# Mutating a minibinder against VirB1

The target is the type IV secretion system protein VirB1, from Gammaproteobacteria.

Target sequence: MISTAAFLALAMQCAPDVAPDTLSRIVKTESGFNPWAIGVVGKPLSRQPRTKEEALNAIKQLDKRNANFSIGLAQINRQYFDVKEAESIFSPCTNLKMGSDILKDCYSRALKSGDSEQQALRKSFSCYYSGNYTRGFKKENNSTSYVERVVAANTTNIKVPALGDETVKEPSSQRDTPVYDAWDVLQQYPKYSQPEKSSSEPAAEKINEEKTDVKS

Starting binder sequence: MSEEEREREERLRRLKERAIEKLADLELEVEGSKDFTKEEEEEIFALFTEAFAAILQLKPRPKD

The two are predicted to dock like this:
């Protein structure tokens, strides 16, 4: 599977219209960052491809059976391409760009119906999954819906000096200080540290006495 | 902005896309090869991370 640094570079360069965090949650849910992933409606492959050659061979067999399948990092469905183009659609840059275009179309249509941005975003995940704004909210055999899986996907696995196991839980609101060479590929992205522990800003009060007993 | 400047910007954008994609492919080959120790892989991946950042920051050259 591709690395976090590679994914972020691809997302920023090839799919800049979708926030990398949003796109990464979809990609984690769809392919687990396997650029050769193939999803088959009804009967999944016994093993996912590990190379381009394995993936293209699998596509040939699936096409002979007229299977409904989706390919690559963002799981682009065969309805969006001619099967003869599958090799180019597996390309990470092409695949992510197509996925971002699909999501943008879903999102913009949901916004026009009057939804708030956050509701329109969640509807767009359902639209990405199924072509409609409702099926992605239905719970499936694992007691989760597609939208729940995307929202819960924690992909901010930036190497933090502390420890890695915490990355499996969603951080609450505040940003963790992901400063880890954060300027690395996303450098411009906000990696500030942090914030204060309380939401009150210390600047609001006019001075008054020394609040030295204030922990601030 | 002239048509020529716009074309230079588009060429750079496409070059960056190709470079990032090829570098990602190379990183996958190193990971899959098993020819490196874990320490060697970590060192190489740190260099790839720096390379991704450098490519993303490339800008069109100023005209002179």
């Amino acid at each position: 599977m591709i690395s976090t640094a590679a994914f972020l570079a691809l997302a920023m360069q090839c799919a800049p219209d979708v926030a990398p965090d949003t796109l990464s949650r979809i990609v984690k849910t769809e392919s687990g960052f396997n650029p050769w992933a193939i999803g088959v409606v009804g009967k999944p492959l016994s093993r996912q491809p590990r190379t381009k050659e394995e993936a293209l061979n699998a596509i040939k067999q699936l096409d002979k059976r007229n299977a409904n399948f989706s390919i690559g990092l963002a799981q682009i469905n065969r309805q969006y391409f001619d099967v003869k183009e599958a090799e180019s659609i597996f390309s990470p840059c092409t695949n992510l760009k197509m996925g971002s275009d699909i999501l943008k179309d879903c999102y913009s249509r949901a916004l026009k119906s009057g939804d708030s941005e956050q509701q329109a975003l969640r509807k767009s995940f359902s639209c990405y999954y199924s072509g409609n704004y409702t099926r992605g909210f239905k719970k499936e055999n694992n007691s989760t819906s597609y939208v729940e899986r995307v929202v819960a996907a924690n992909t901010t696995n930036i190497k933090v000096p502390a420890l890695g196991d915490e990355t499996v839980k969603e951080p609450s609101s505040q940003r963790d200080t992901p400063v880890y060479d954060a300027w690395d590929v996303l450098q411009q992205y906000p990696k500030y540290s942090q914030p204060e522990k309380s939401s009150s800003e210390p600047a609001a009060e006019k001075i008054n006495e020394e609040k030295t007993d204030v922990k601030s | 902005m002239s048509e020529e400047e716009r074309e230079r910007e588009e060429r750079l954008r496409r070059l960056k896309e190709r470079a990032i994609e090829k570098l990602a492919d190379l990183e996958l080959e190193v990971e899959g090869s098993k020819d490196f120790t874990k320490e060697e892989e970590e060192e190489i991946f740190a260099l790839f991370t720096e390379a991704f950042a450098a490519i993303l920051q490339l800008k069109p050259r100023p005209k002179d």

All structures and binding outcomes here are computed predictions, with no affinity measurements behind them.

Problem 1. With the starting binder as the reference, what do K16N and E17W in its first helix and A53N in its second do? Solution. They are predicted to destabilize the complex greatly, so the reference stays. Binder Lys16 and Glu17 both lie against target Gln13, and Glu17 also reaches target Cys14 and Cys93. Tryptophan may be too bulky here, but the mutant cannot be placed reliably enough to tell.

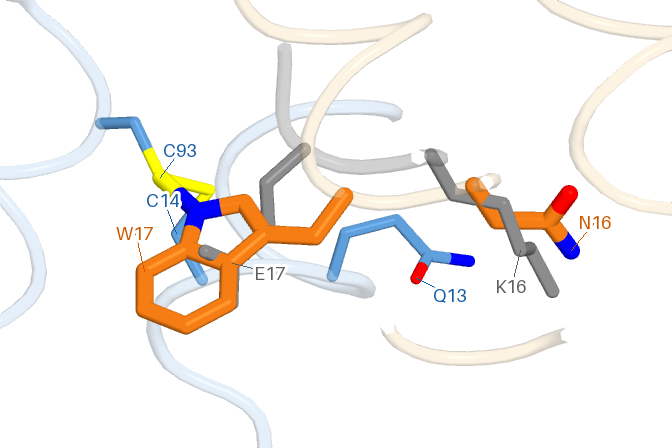
E17W and K16N by target Gln13, Cys14 and Cys93, with old side chains gray, new ones orange and target residues blue. In every panel, a dashed line is a polar contact in that particular model; the discussion ignores those that don't recur across predictions.

Problem 2. How does the binder fare with A24V, S33T and A51G? Solution. This mutant is predicted to stabilize the complex and becomes the reference. Ala24, in the first helix, only grazes target Ala6, whereas the larger Val24 packs against target Leu10. Binder positions 33 and 51 make no lasting contact, so better hydrophobic packing at 24 is the likeliest explanation, though it is not tested alone.

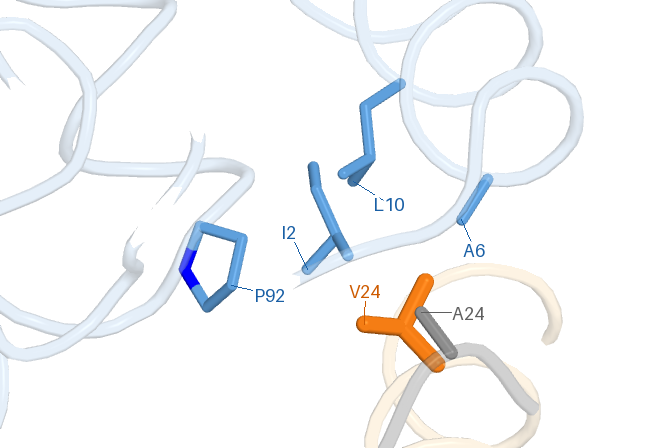
A24V among target Ile2, Ala6, Leu10 and Pro92.

Problem 3. What follows from K16Y, I20L, E21Q and E27T, all in the first helix? Solution. Strong destabilization is predicted, and the mutant is dropped. In the reference, Ile20 nestles against target Ala9, Leu10 and Gln13, while Glu21 and Glu27 hydrogen-bond to target Ser91 and Ser3, respectively. Reshaping the hydrophobic side chain and removing both carboxylates could each hurt, but no dependable binding mode emerges.

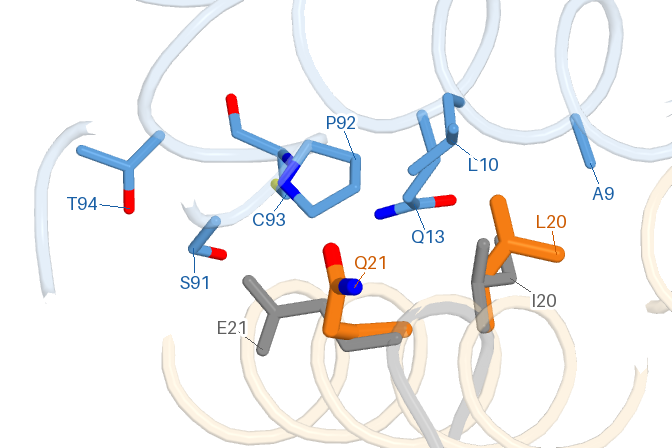
I20L and E21Q overlaid on the reference pose, near target Ala9, Leu10, Gln13, Ser91 and Cys93.

Problem 4. What is the effect of E7R, E17S, E21D and I44A? Solution. Together they are predicted to stabilize the complex, giving a new reference. Ser17 trades glutamate's packing and its salt bridge to target Lys97 for a hydrogen bond to target Gln13. Asp21 keeps the bond to target Ser91 and adds one to the backbone of target Cys93. Shorter polar side chains may fit this patch better. Binder positions 7 and 44 have no steady partners, while Glu27 gains a bond to the backbone of target Ser3 and Leu56 reaches target Gln13.

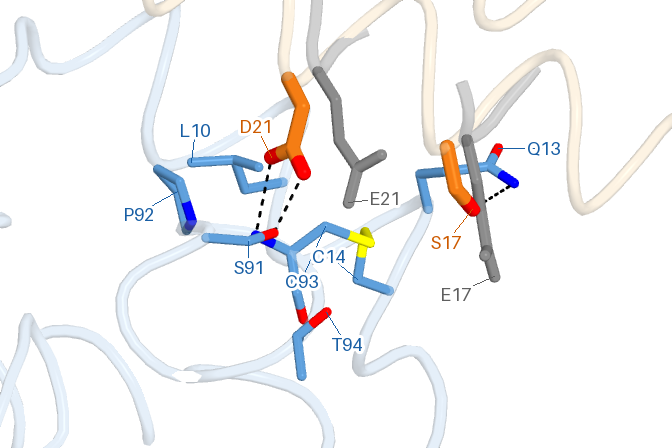
E21D and E17S beside target Gln13, Cys14, Ser91 and Cys93.

Problem 5. How do S17G, D21F and L56R compare with the reference? Solution. They are predicted to destabilize the complex severely and are not kept. Gly17 has no hydroxyl to offer target Gln13. Phe21 packs against target Leu10, Gln13, Cys14 and Cys93 but cannot make aspartate's hydrogen bonds. Arg56, in the second helix, retains only target Met12, and binder Lys16 loses target Gln13. The added packing apparently cannot cover these losses.

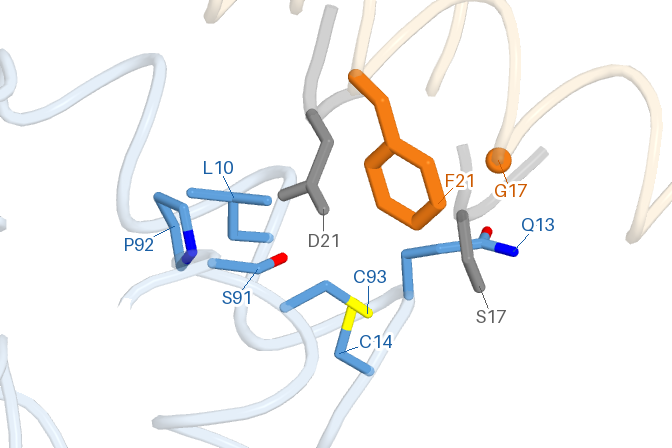
D21F and S17G with target Leu10, Gln13, Cys14, Ser91 and Cys93.

Problem 6. What happens with S17Y, I20M, D21H and F52D? Solution. The prediction is a large destabilization, leaving the reference in place. Phe52, in the second helix, covers target Ala5, Ala6 and Ala9, a nonpolar surface that offers aspartate's charge little. The hydrogen-bonding Ser17 and Asp21 are replaced too, and the mutant's position is too uncertain to apportion blame.

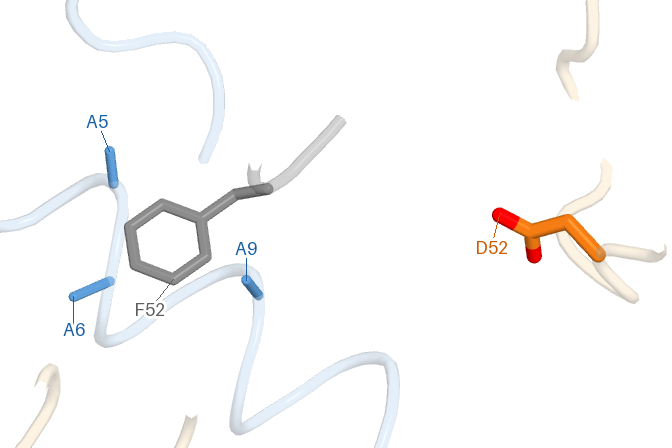
F52D superimposed on the reference pose, facing target Ala5, Ala6 and Ala9.

Problem 7. What do D21W, V24F, L28I and L56W do? Solution. The complex is predicted to be greatly destabilized, and the mutant is discarded. Large rings replace Asp21, Val24 and Leu56, all already in contact with the target, while Leu28, against target Ile2 and Pro35, changes its branching. Crowding and the loss of aspartate's bonds are plausible causes, though no trustworthy arrangement is found.

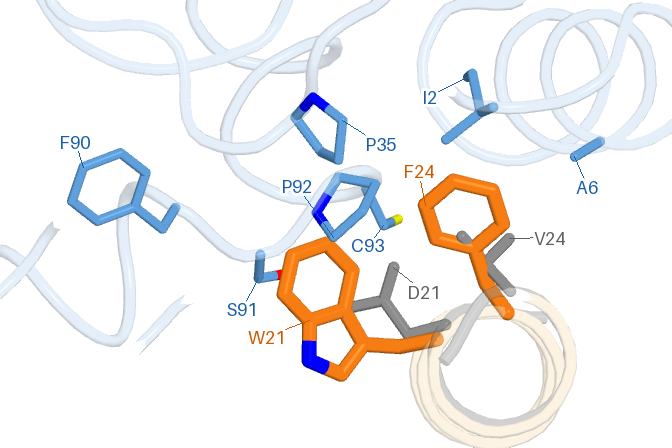
D21W and V24F laid onto the reference pose, near target Ile2, Ala6, Ser91, Pro92 and Cys93.

Problem 8. How does a mutant with S2T, K22A, E31Q and F52M fare? Solution. It is predicted to destabilize the complex sharply, so the reference stands. Met52 touches only target Ala6, giving up Ala5 and Ala9, and the binder shifts. Gln31 gains a hydrogen bond to the backbone of target Met1, while binder positions 2 and 22 remain without steady contacts. A flexible chain probably covers the alanines less well than a flat ring.

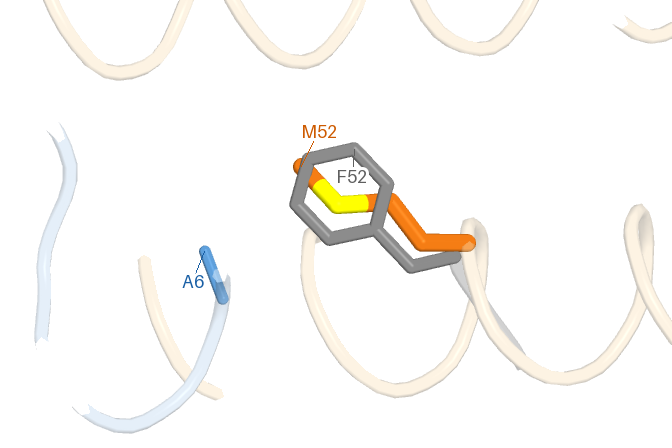
F52M at target Ala6, with the old binder laid onto the new pose.

Problem 9. What comes of R13Q, S17R, I20E and L28R? Solution. A major destabilization is predicted, and none is retained. Binder Ile20 and Leu28 meet largely nonpolar surfaces, including target Leu10 and Ile2, where burying a charge should be costly. Arg17 also removes the hydroxyl that bonds to target Gln13. These remain inferences, since the mutant has no well-defined placement.

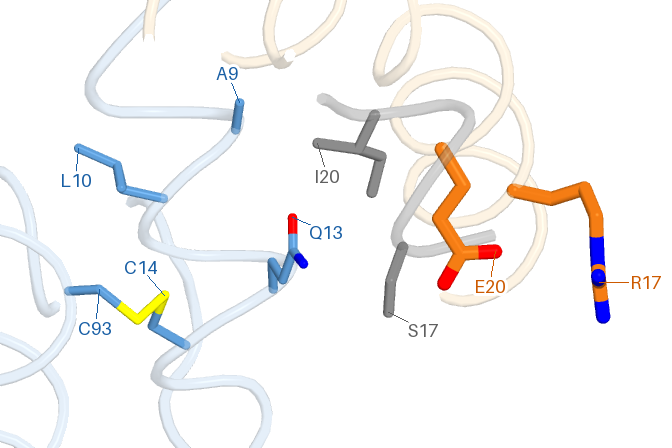
I20E and S17R near target Ala9, Leu10, Gln13, Cys14 and Cys93.

Problem 10. What is the result of S17D, D21E, E27S and F52M? Solution. They are predicted to destabilize the complex heavily and are set aside. Serine may be too short to reproduce Glu27's bonds to target Ser3, and the ring over the target's alanines is gone again. Glutamate at binder position 21 is tolerated in earlier references, so it is unlikely to explain the lack of a convincing pose alone.

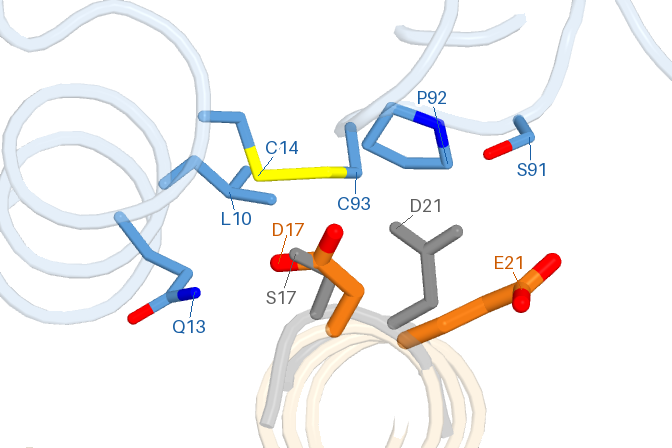
D21E and S17D placed on the reference pose, by target Gln13, Cys14, Ser91 and Cys93.

Problem 11. How does the complex respond to S17H, I20N, F52L and L56I? Solution. It is predicted to be strongly destabilized, and the reference is unchanged. Asn20 puts a polar amide where isoleucine meets target Ala9 and Leu10. Leu52 and Ile56 stay hydrophobic but reshape the face presented to the same target helix. Shape may matter alongside polarity, although the mutant's contacts cannot be read reliably.

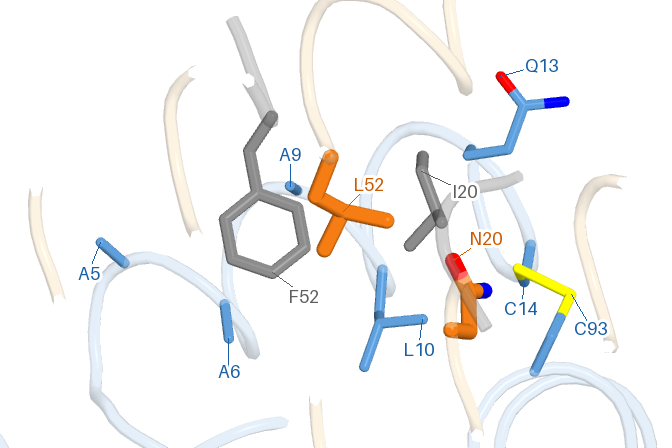
F52L and I20N with target Ala5, Ala6, Ala9, Leu10 and Gln13.

Problem 12. What do R13Y, E31M, K38E and E50R do? Solution. Stabilization of the complex is predicted, and this mutant becomes the reference. Binder Tyr13 keeps arginine's backbone hydrogen bond to target Gln13 and now also packs against that residue. Met31, Glu38 and Arg50 of the binder have no steady target contacts. At target Ser3, binder Phe45 gains packing while Glu27 loses its bond to the backbone. Tyrosine's ring may contribute, but its share is not isolated.

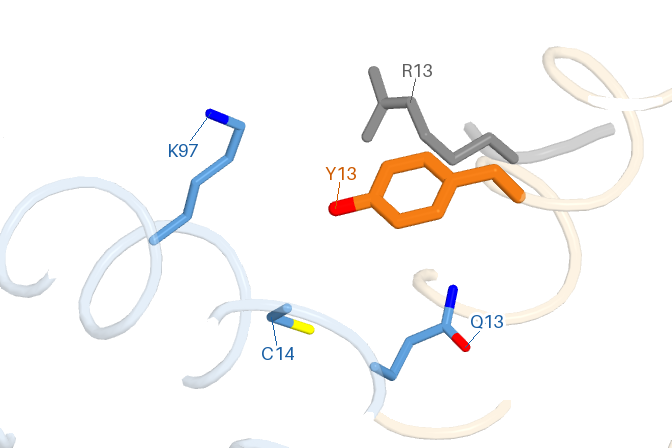
R13Y beside target Gln13, Cys14 and Lys97.

Problem 13. What follows from Y13F, L28F and L56F? Solution. They are predicted to destabilize the complex and are not adopted. Phe13 keeps tyrosine's contacts, and Phe28 spreads from target Ile2 onto target Met1, Asn34, Pro35, Trp36 and Arg50. Binder Val24 and Glu27 gain contacts too. Phe56 exchanges target Ala9 for Gln13, which could cost something, but the contacts do not clearly explain the result.

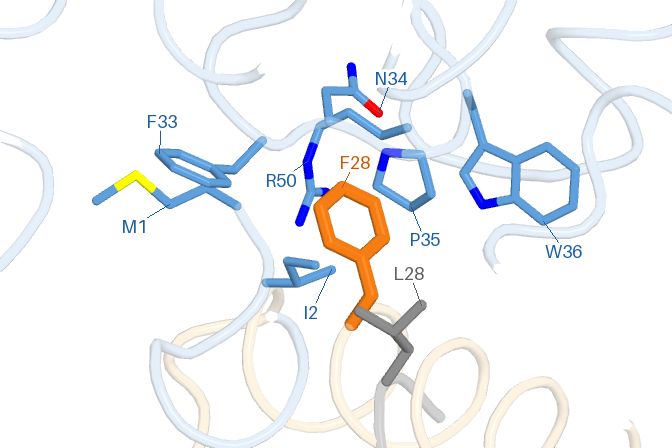
L28F among target Met1, Ile2, Asn34, Pro35, Trp36 and Arg50.

Problem 14. How does the binder fare with I20R, R50Y, F52I and A53V? Solution. Severe destabilization is predicted, so the reference holds. Binder Ile20 and Phe52 both contact target Ala9, and here one becomes charged while the other loses its ring. Valine also enlarges Ala53, which merely brushes target Val185. Disrupted hydrophobic packing seems likely, but the binding geometry is unresolved.

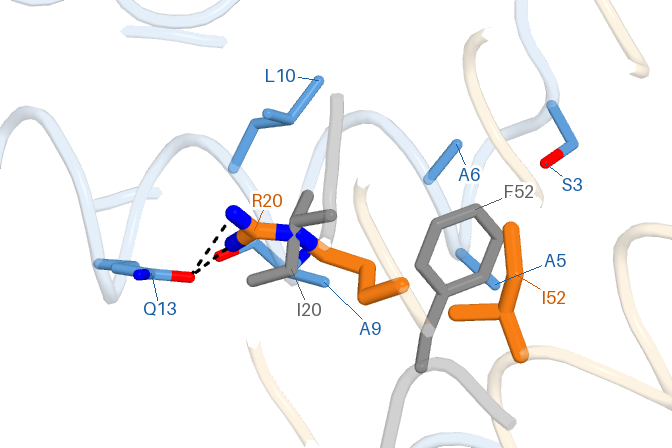
I20R and F52I by target Ala5, Ala6, Ala9, Leu10 and Gln13.

Problem 15. What is the effect of Y13V, D21N, L56Q and Q57E? Solution. The mutant is predicted to destabilize the complex greatly and is rejected. Val13 keeps the backbone bond to target Gln13 but loses the packing, and binder Ser17 loses its bond there. Gln56 lets go of target Met12, while Glu57 makes no steady contact. Asn21 preserves aspartate's contacts, which points toward the other losses, though its missing charge may also matter.

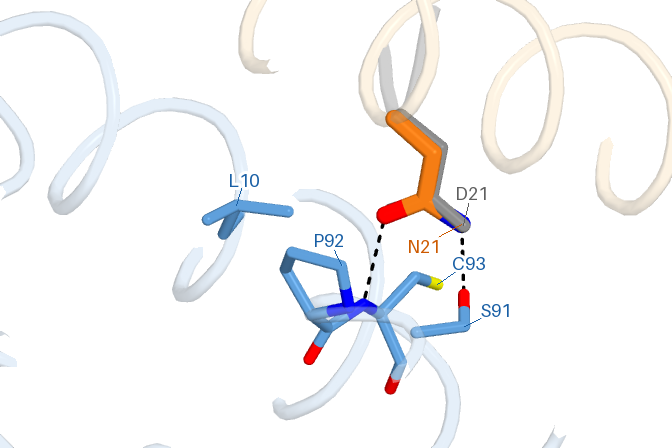
D21N with target Leu10, Ser91, Pro92 and Cys93.

Problem 16. What happens with Y13A, K16L, I20L and E27T? Solution. These mutations are predicted to destabilize the complex markedly and go no further. Binder Tyr13, Lys16 and Ile20 all rest on target Gln13, so much of its surroundings changes at once. Threonine may also fall short of target Ser3. As with the earlier mutant carrying I20L and E27T, no credible placement results.

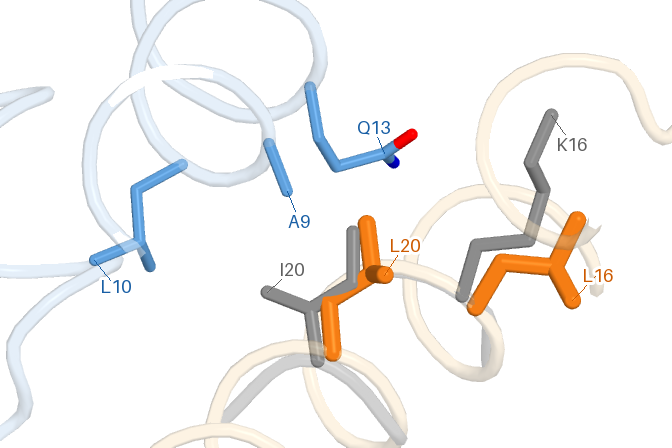
I20L and K16L overlaid on the reference pose, at target Ala9, Leu10 and Gln13.

Problem 17. What do S17F, D21S, E27F and R50E do? Solution. A large destabilization is predicted, and the reference remains. Phenylalanine side chains cannot reproduce the hydrogen bonds to target Gln13 and Ser3, and Ser21 may not span target Ser91 and Cys93. Binder position 50 has no steady contact to lose. Missing polar contacts are a reasonable suspect, though the mutant's pose is uncertain.

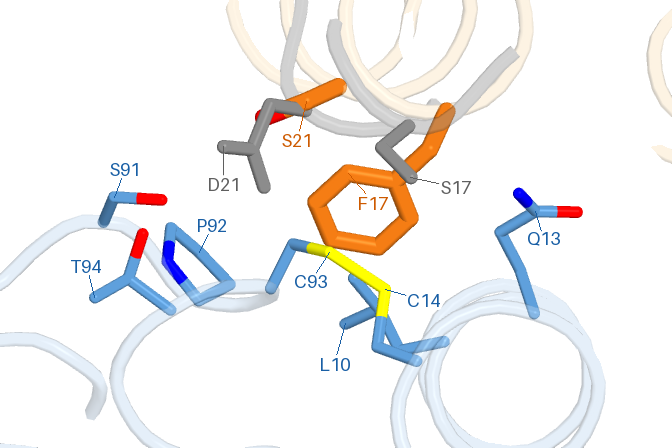
D21S and S17F superimposed on the reference pose, near target Gln13, Cys14, Ser91 and Cys93.

The best design is the mutant from Problem 12, which also carries the mutations from Problems 2 and 4. It has a confidently modelled interface and is predicted to form a far more stable complex than the starting binder.

Final binder sequence: MSEEERRREERLYRLKSRAIDKLVDLELEVMGTKDFTEEEEEEAFALFTRGFAAILQLKPRPKD

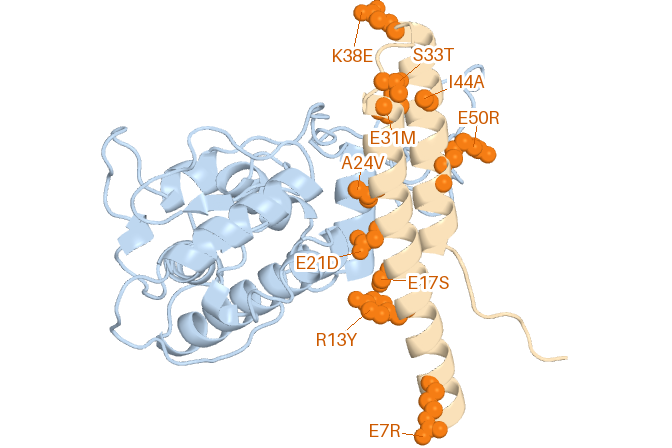
The final complex, with the target pale blue, the binder pale orange and side chains that differ from the start as orange spheres.

The predictions favor a closely fitted hydrophobic face on the binder: Ile20 against target Ala9 and Leu10, Val24 against Leu10, Leu28 against Ile2, Phe52 over Ala5, Ala6 and Ala9, and Leu56 against Ala9 and Met12. Binder Phe45 and Thr49 extend this face to target Ser3 and Ala5.

Around it, they favor packing from binder Tyr13 and Lys16 and a small hydrogen-bonding Ser17, all at target Gln13. A short acceptor, Asp21, suits target Ser91 and the Cys93 backbone, and Glu27 reaches target Ser3.

They disfavor charged or polar replacements at binder positions 20, 28, 52 and 56, bulky rings at 17 and 21, and added bulk merely to gain contacts. Every mutant that replaces Ile20 or Phe52 is predicted to bind far worse, even with a hydrophobic substitute. Because the mutations always come in groups, these preferences describe combinations more securely than any single residue.